User: The target is an ACT domain-containing protein from Streptomyces.

Target sequence: MDHYIVSADLVPGNRSTSLRIMATLHSRNADIHEVSFRRRPAGTSVFSAVVCADPERLDHLVAALGRLVHVTGVTARRTPQVLRQP

Starting binder sequence: MKKKKIREYSFVIIKDPEGKRYLYPLADNPSEDENEDYYNRVKFPGKTSKNKMTFVTVEATSAEEALEKAKKEYAYLLQ

The predicted pose of the binder on its target:
């Protein structure tokens, strides 16, 4: 199990995409630690999630996210494990 | 003209295996000014793969109103 940053590029103006992304990740047993959303005035938006998932299943997660309405691109990058601070 | 804009706000209710319930706004809920740069980040406790997630929406004119509405309308899920 490793930590990944999964980023989805979104068409502008849709307000329910994080719900659909989280539901998809959760239904596929991804352990969601954190999500973030950025909307730029230029119209592009990015939804990112920090997940803990099986590397063998990561490709299936990315493919599933890519099929969602309003998602134009999906990337996943391995990230260093988040160190807990006191 | 400074009339309320009704917008849809979304939330997730997370129930951990011990039965504790949390209400989180979704990261892409609307801001008052959709033409501005907007950033939001939500952290979740524990192992969410072991939790139950229930997604809910409310209509409101602000994020503050939406949160209060969600607490009232879905109180039965939070107790």

Expert: Every structure and every effect on binding described here comes from computation, not from experiment.

User: Weaker or stronger in the first trial: the binder with p.Glu34Gln + p.Ser49Tyr?

Expert: Much weaker, by prediction. Both are binder loop residues. Glu34 forms a salt bridge with target Arg15, which neutral glutamine cannot keep, and Ser49 lies against target Asp31, where tyrosine may be too bulky. The variant has no reliable placement on the target, so these explanations are inferences. The starting sequence remains the working design.

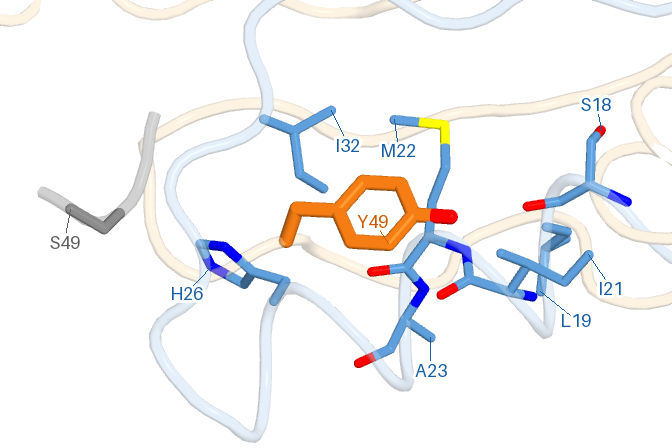
Binder p.Ser49Tyr overlaid on the earlier pose near target Met22, His26 and Ile32, with the old side chain gray, the new one orange and target residues blue. In every panel, a dashed line is a polar contact in that particular model; a bond that most other predictions lack is treated as absent in the text.

User: Would the binder be expected to bind better or worse after p.Ser10Ala + p.Asn35Glu?

Expert: Far worse, apparently, with no dependable bound structure. Binder Ser10, on the first strand, only grazes target Leu19, and loop residue Asn35 only grazes target Pro41. The mutations remove a hydroxyl and add a negative charge, but such faint contacts do not explain the loss.

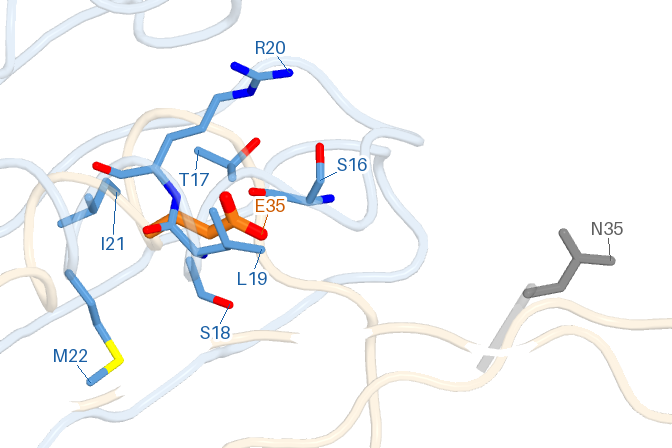
Binder p.Asn35Glu overlaid on the earlier pose, with target Ser16 through Met22.

User: Is predicted binding enhanced by p.Asp28Leu + p.Glu36Asp?

Expert: No, diminished. In the binder's loop, Asp28 hydrogen-bonds to target Ser18 and rests against Phe37. Leucine cannot make that bond and only brushes Ser18, while position 36 stays peripheral. Binder Leu26 gains contact with target Met22, but Glu34 loses its salt bridge to target Arg15 and Ser31 its hydrogen bond to target Arg39. A weakened polar network is the plausible cause.

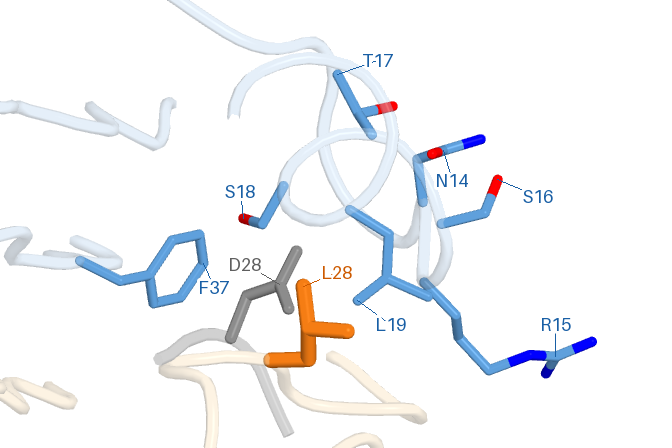
Binder p.Asp28Leu with target Arg15, Ser18 and Phe37.

User: Is modelled binding preserved with p.Phe44Ala + p.Ser49Lys?

Expert: No, it is greatly reduced, and the binder's position becomes uncertain. Phe44, on the binder's third strand, nestles among target Met22, Ile32, His33 and Val35. Alanine would leave that largely hydrophobic patch uncovered. Lysine at 49 might suit the nearby target Asp31, but the pair of mutations cannot be judged separately.

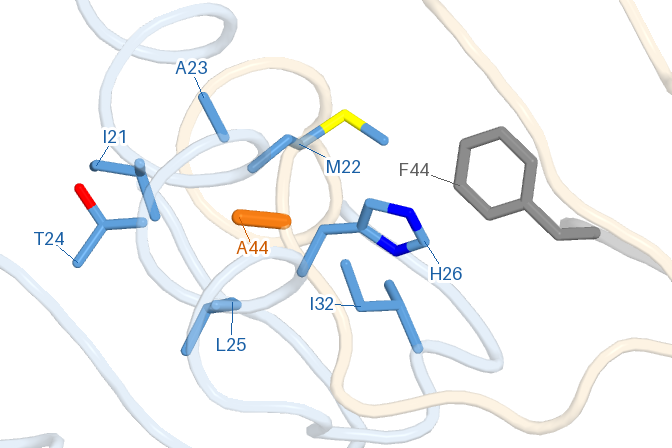
Binder p.Phe44Ala overlaid on the earlier pose, with target Met22, His26 and Ile32.

User: Is p.Leu26Lys + p.Lys47Leu predicted to be better, worse or the same as the working design?

Expert: Much worse, with no convincing docked arrangement. Binder loop residue Leu26 leans on Leu19 of the target helix, so lysine brings charge to a greasy contact. In another binder loop, Lys47 sits against target Asp31, and leucine gives up a complementary charge. Either could hurt.

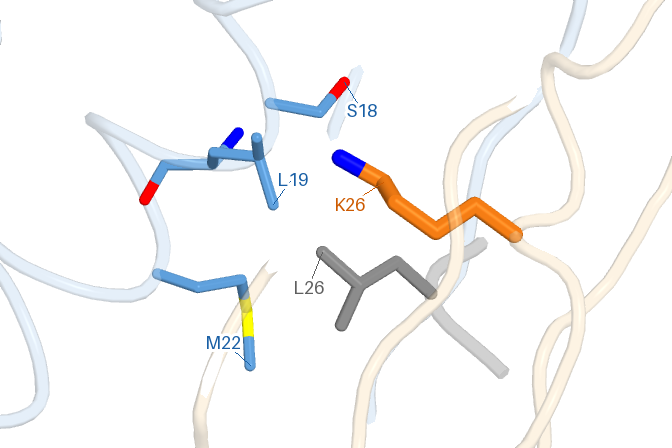
Binder p.Leu26Lys with target Ser18, Leu19 and Met22.

User: Weaker or stronger: the binder with p.Glu36Lys + p.Phe44Ile?

Expert: Far weaker in the prediction, which finds no settled binding mode. Isoleucine keeps binder position 44 hydrophobic, but may not fill the space between target Met22 and Val35 as a flat ring does. The charge reversal at binder position 36, near target Arg39, could also be unfavorable.

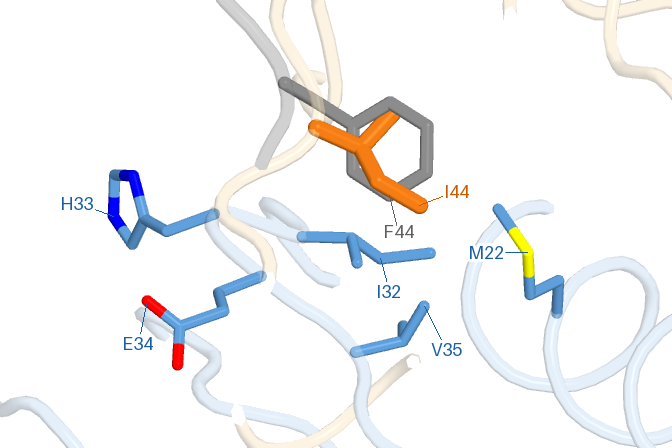
Binder p.Phe44Ile overlaid on the earlier pose, with target Met22 and Ile32 through Val35.

User: Would the binder bind better or worse after p.Ser10Asn + p.Ser31Gly?

Expert: Better, according to the prediction. Where binder Ser10 hardly reaches target Leu19, the longer Asn10 rests against it and hydrogen-bonds to the backbone of target Arg15. In the binder's loop, Gly31 gives up serine's hydrogen bond to target Arg39. Binder Leu26 also picks up target Met22, and Phe44 picks up target Glu34. The amide's reach is an appealing explanation, though glycine's flexibility may contribute. Both mutations enter the working design.

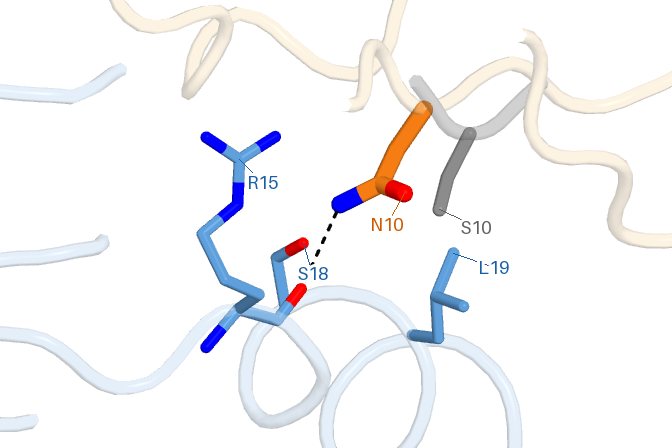
Binder p.Ser10Asn with target Arg15, Ser18 and Leu19.

User: Is computed binding enhanced by p.Phe44Tyr + p.Lys47Glu?

Expert: No, sharply diminished, and no trustworthy complex emerges. Tyrosine keeps the ring at binder position 44 but adds a hydroxyl that may be hard to bury near target Met22 and Ile32. Glutamate at 47 would meet a like charge in target Asp31. The working design is unchanged.

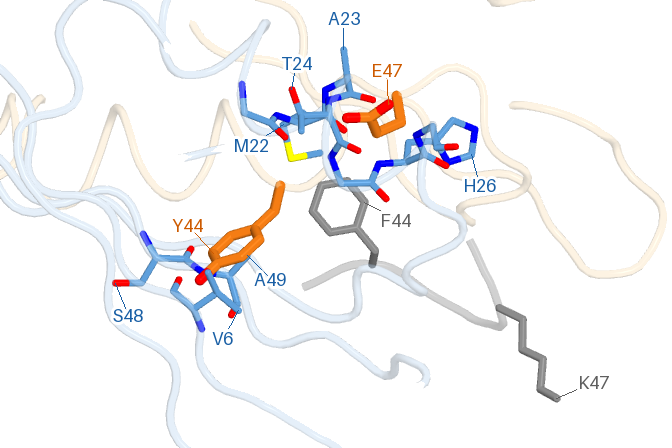
Binder p.Phe44Tyr + p.Lys47Glu overlaid on the earlier pose, with target Ile21 through Ser27.

User: Is predicted binding preserved with p.Glu8Asp + p.Glu36Leu?

Expert: No, it falls steeply, leaving the binding mode unresolved. Glu8, on the binder's first strand, lies along target Arg15 and shares a backbone hydrogen bond with it. Aspartate keeps the charge with less reach, while leucine at 36 removes an acid near target Arg39. These modest contacts do not clearly account for so large a drop.

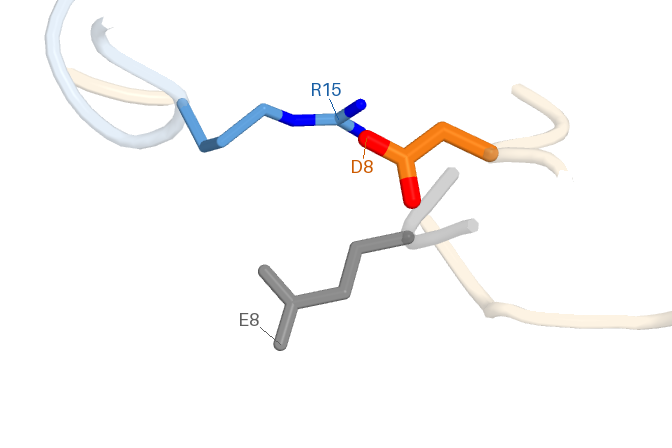
Binder p.Glu8Asp overlaid on the earlier pose, with target Arg15.

User: How does p.Asn35Arg + p.Thr48Lys compare with the working design: better, worse or the same?

Expert: Far worse, as modelled, with no reliable placement. Binder Thr48 ties its loop to target Asp31 and the backbone of Ile32 through hydrogen bonds. A long lysine probably cannot copy that close fit, despite the acid nearby. Arg35 replaces a marginal contact with target Pro41, and its part is unclear.

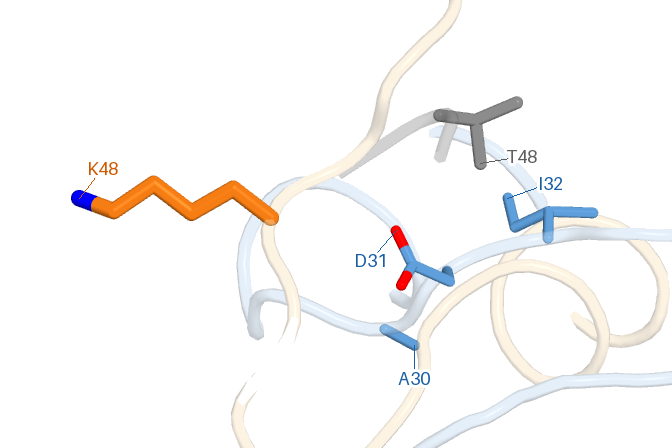
Binder p.Thr48Lys overlaid on the earlier pose, with target Ala30, Asp31 and Ile32.

User: Weaker or stronger: the binder with p.Gly31Ser + p.Asn40Val?

Expert: Much weaker, the prediction says. Binder Ser31 recovers its hydrogen bond to target Arg39, and Val40, on the third strand, keeps asparagine's backbone pairing with target Phe37. Some neighboring contacts are gained, but binder Asn10 loses its bond to the target Arg15 backbone, and Phe44 loses target Glu34. A subtle shift in seating may be responsible, though the contacts explain the size poorly. Gly31 and Asn40 stay.

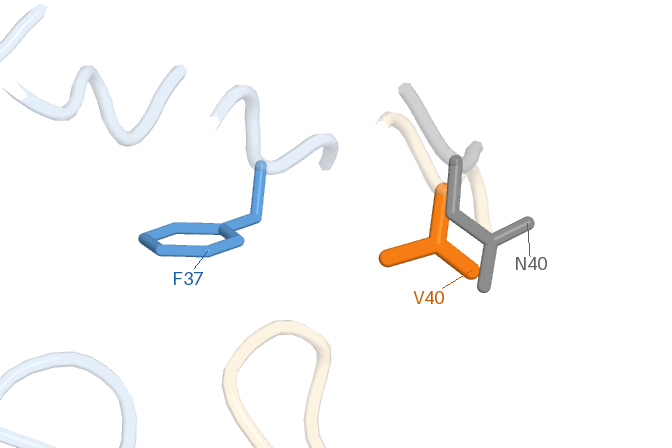
Binder p.Asn40Val with target Phe37.

User: Would binding be better or worse after p.Glu36His + p.Val42Lys?

Expert: Far worse is the prediction, and the bound arrangement is uncertain. Val42, on the binder's third strand, pairs backbone to backbone with target Val35. Lysine could in principle keep that bonding, but valine's branched side chain favors strands and may support the pairing. His36 removes an acid at the interface's rim, near target Arg39.

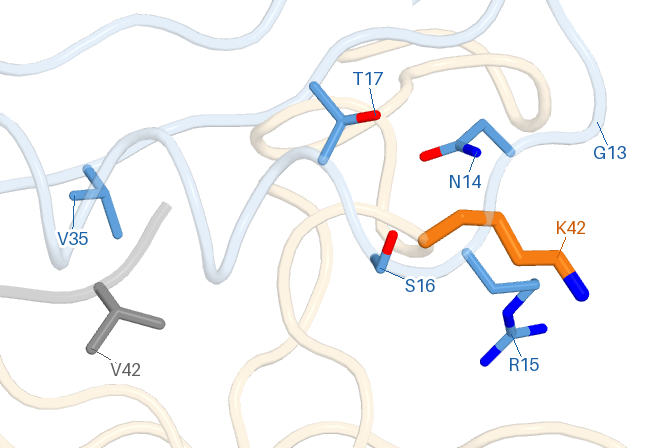
Binder p.Val42Lys overlaid on the earlier pose, with target Arg15, Ser16 and Val35.

User: Is predicted binding enhanced by p.Phe55Leu + p.Thr57Ile?

Expert: Yes, enhanced. Both sit on the binder's fourth strand, facing the target helix. Leu55 keeps phenylalanine's contacts with target Leu19, Met22 and Ala23. Where Thr57 only skims target Leu19, Ile57 settles against it and Ser16. Binder Leu26 shifts from target Leu19 to Ser18 and Phe47, and binder Asn29 gains a hydrogen bond to target Arg15, although Pro30 and Phe44 each lose a contact. Together, the aliphatic side chains seem to fit the helix better. Both join the working design.

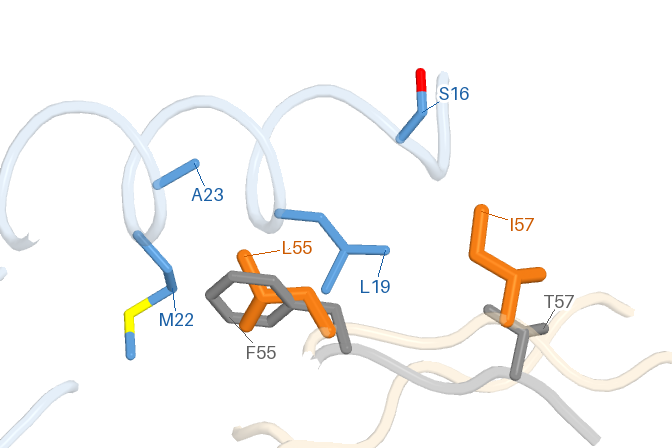
Binder p.Phe55Leu + p.Thr57Ile with target Ser16, Leu19, Met22 and Ala23.

User: Is modelled binding preserved with p.Leu26Arg + p.Tyr38Leu?

Expert: No, it is heavily reduced, with no credible docking. Binder Leu26 now sits among target Ser18, Met22 and Phe47, where arginine, like lysine earlier, would put charge into a mostly nonpolar spot. On the third strand, Tyr38 lies against target Phe37 and Arg39, and leucine loses a ring suited to both.

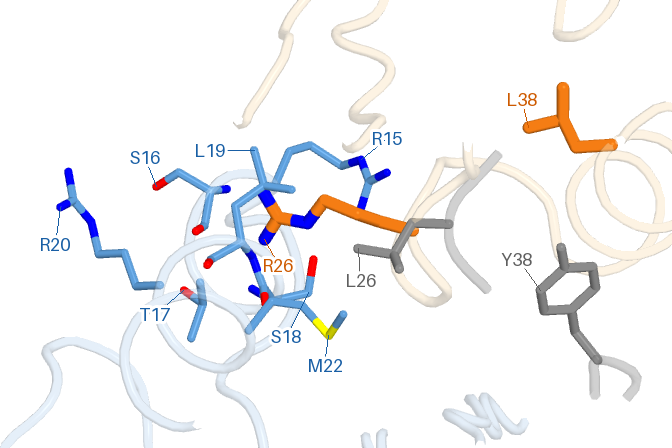
Binder p.Leu26Arg + p.Tyr38Leu overlaid on the earlier pose, with target Arg15, Ser18, Leu19 and Met22.

User: Is p.Val12Ser + p.Asp37Asn better, worse or the same as the working design?

Expert: Much worse by computation, and the binder cannot be placed with confidence. Its loop residue Asp37 forms a salt bridge with target Arg38, which neutral asparagine would forfeit. Val12, on the first strand, has only slight contact with target Met22, but serine there might unsettle the binder's own fold.

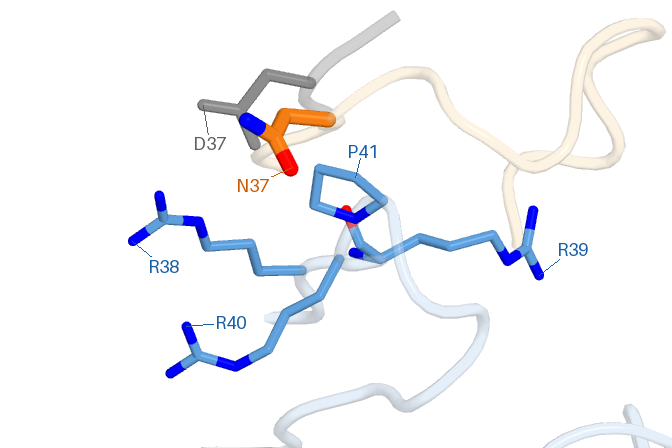
Binder p.Asp37Asn with target Arg38 through Pro41.

User: Weaker or stronger: the binder with p.Asp28Val + p.Asn35Ile?

Expert: Far weaker, as predicted, with no well-defined complex. Binder Asp28 now makes a salt bridge with target Arg15 as well as its hydrogen bond to Ser18. Valine can supply neither, echoing the earlier leucine. Ile35 replaces only a glancing contact with target Pro41, so position 28 is the likelier cause.

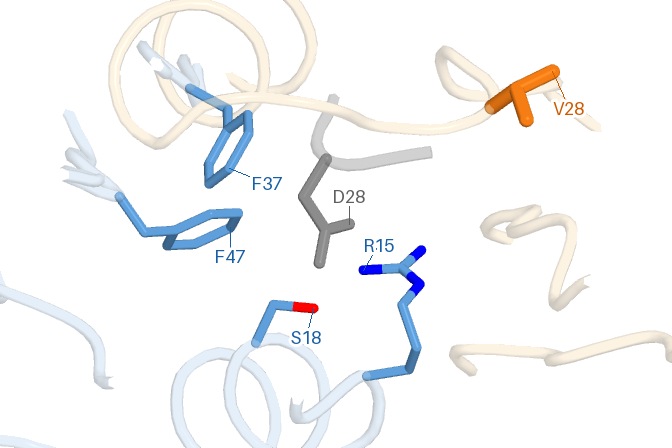
Binder p.Asp28Val overlaid on the earlier pose, with target Arg15, Ser18, Phe37 and Phe47.

User: Would the binder bind better or worse after p.Asn40Leu + p.Val42Ala?

Expert: Far worse, apparently: the prediction yields no dependable placement. Binder Asn40 and Val42 pair with the backbones of target Phe37 and Val35. Those bonds need no particular side chain, so the effect may be indirect, through the shape or stability of the binder's strand. Neither mutation is kept.

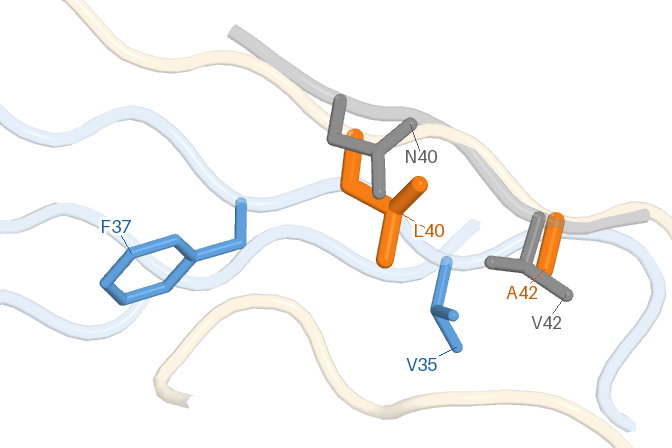
Binder p.Asn40Leu + p.Val42Ala with target Val35 and Phe37.

User: Which design is best overall?

Expert: The one carrying p.Ser10Asn + p.Ser31Gly + p.Phe55Leu + p.Thr57Ile. It is predicted to bind far better than the start, with a confidently modelled interface.

Final binder sequence: MKKKKIREYNFVIIKDPEGKRYLYPLADNPGEDENEDYYNRVKFPGKTSKNKMTLVIVEATSAEEALEKAKKEYAYLLQ

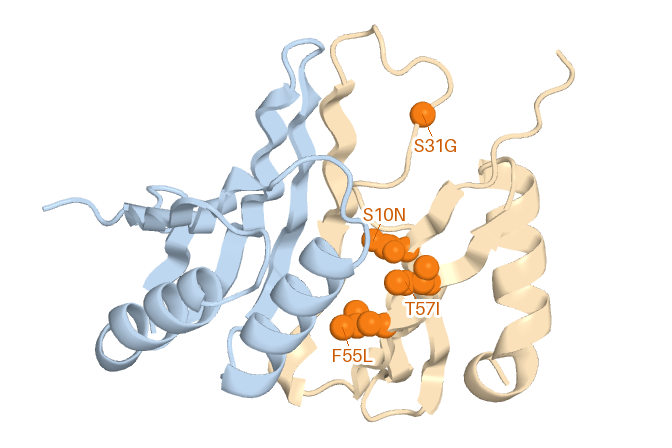
The whole final complex, with the target pale blue, the binder pale orange and side chains that differ from the start as orange spheres.

User: What does this target want from a binder?

Expert: Every trial changes two residues, so individual preferences are inferred. The predictions favor a binder strand that pairs with target His33, Val35, Phe37 and Arg39, here through Phe44, Val42, Asn40 and Tyr38. Beside it, they favor nonpolar cover for target Leu19, Met22 and Ala23 from binder Leu26, Phe44, Met53, Leu55 and Ile57.

Around that core, they favor specific polar partners: binder Asn10 and Asp28 for target Arg15 and Ser18, binder Asp37 for target Arg38, and binder Lys47, Thr48 and Ser49 along target Asp31. Glycine at binder position 31 appears in the favored designs despite losing a hydrogen bond.

On the binder, the predictions argue against charge at 26, hydrophobic residues at 28, neutralizing Asp37, long side chains at 48 or 49, and replacing Phe44 or the other strand-pairing residues, even with similar ones.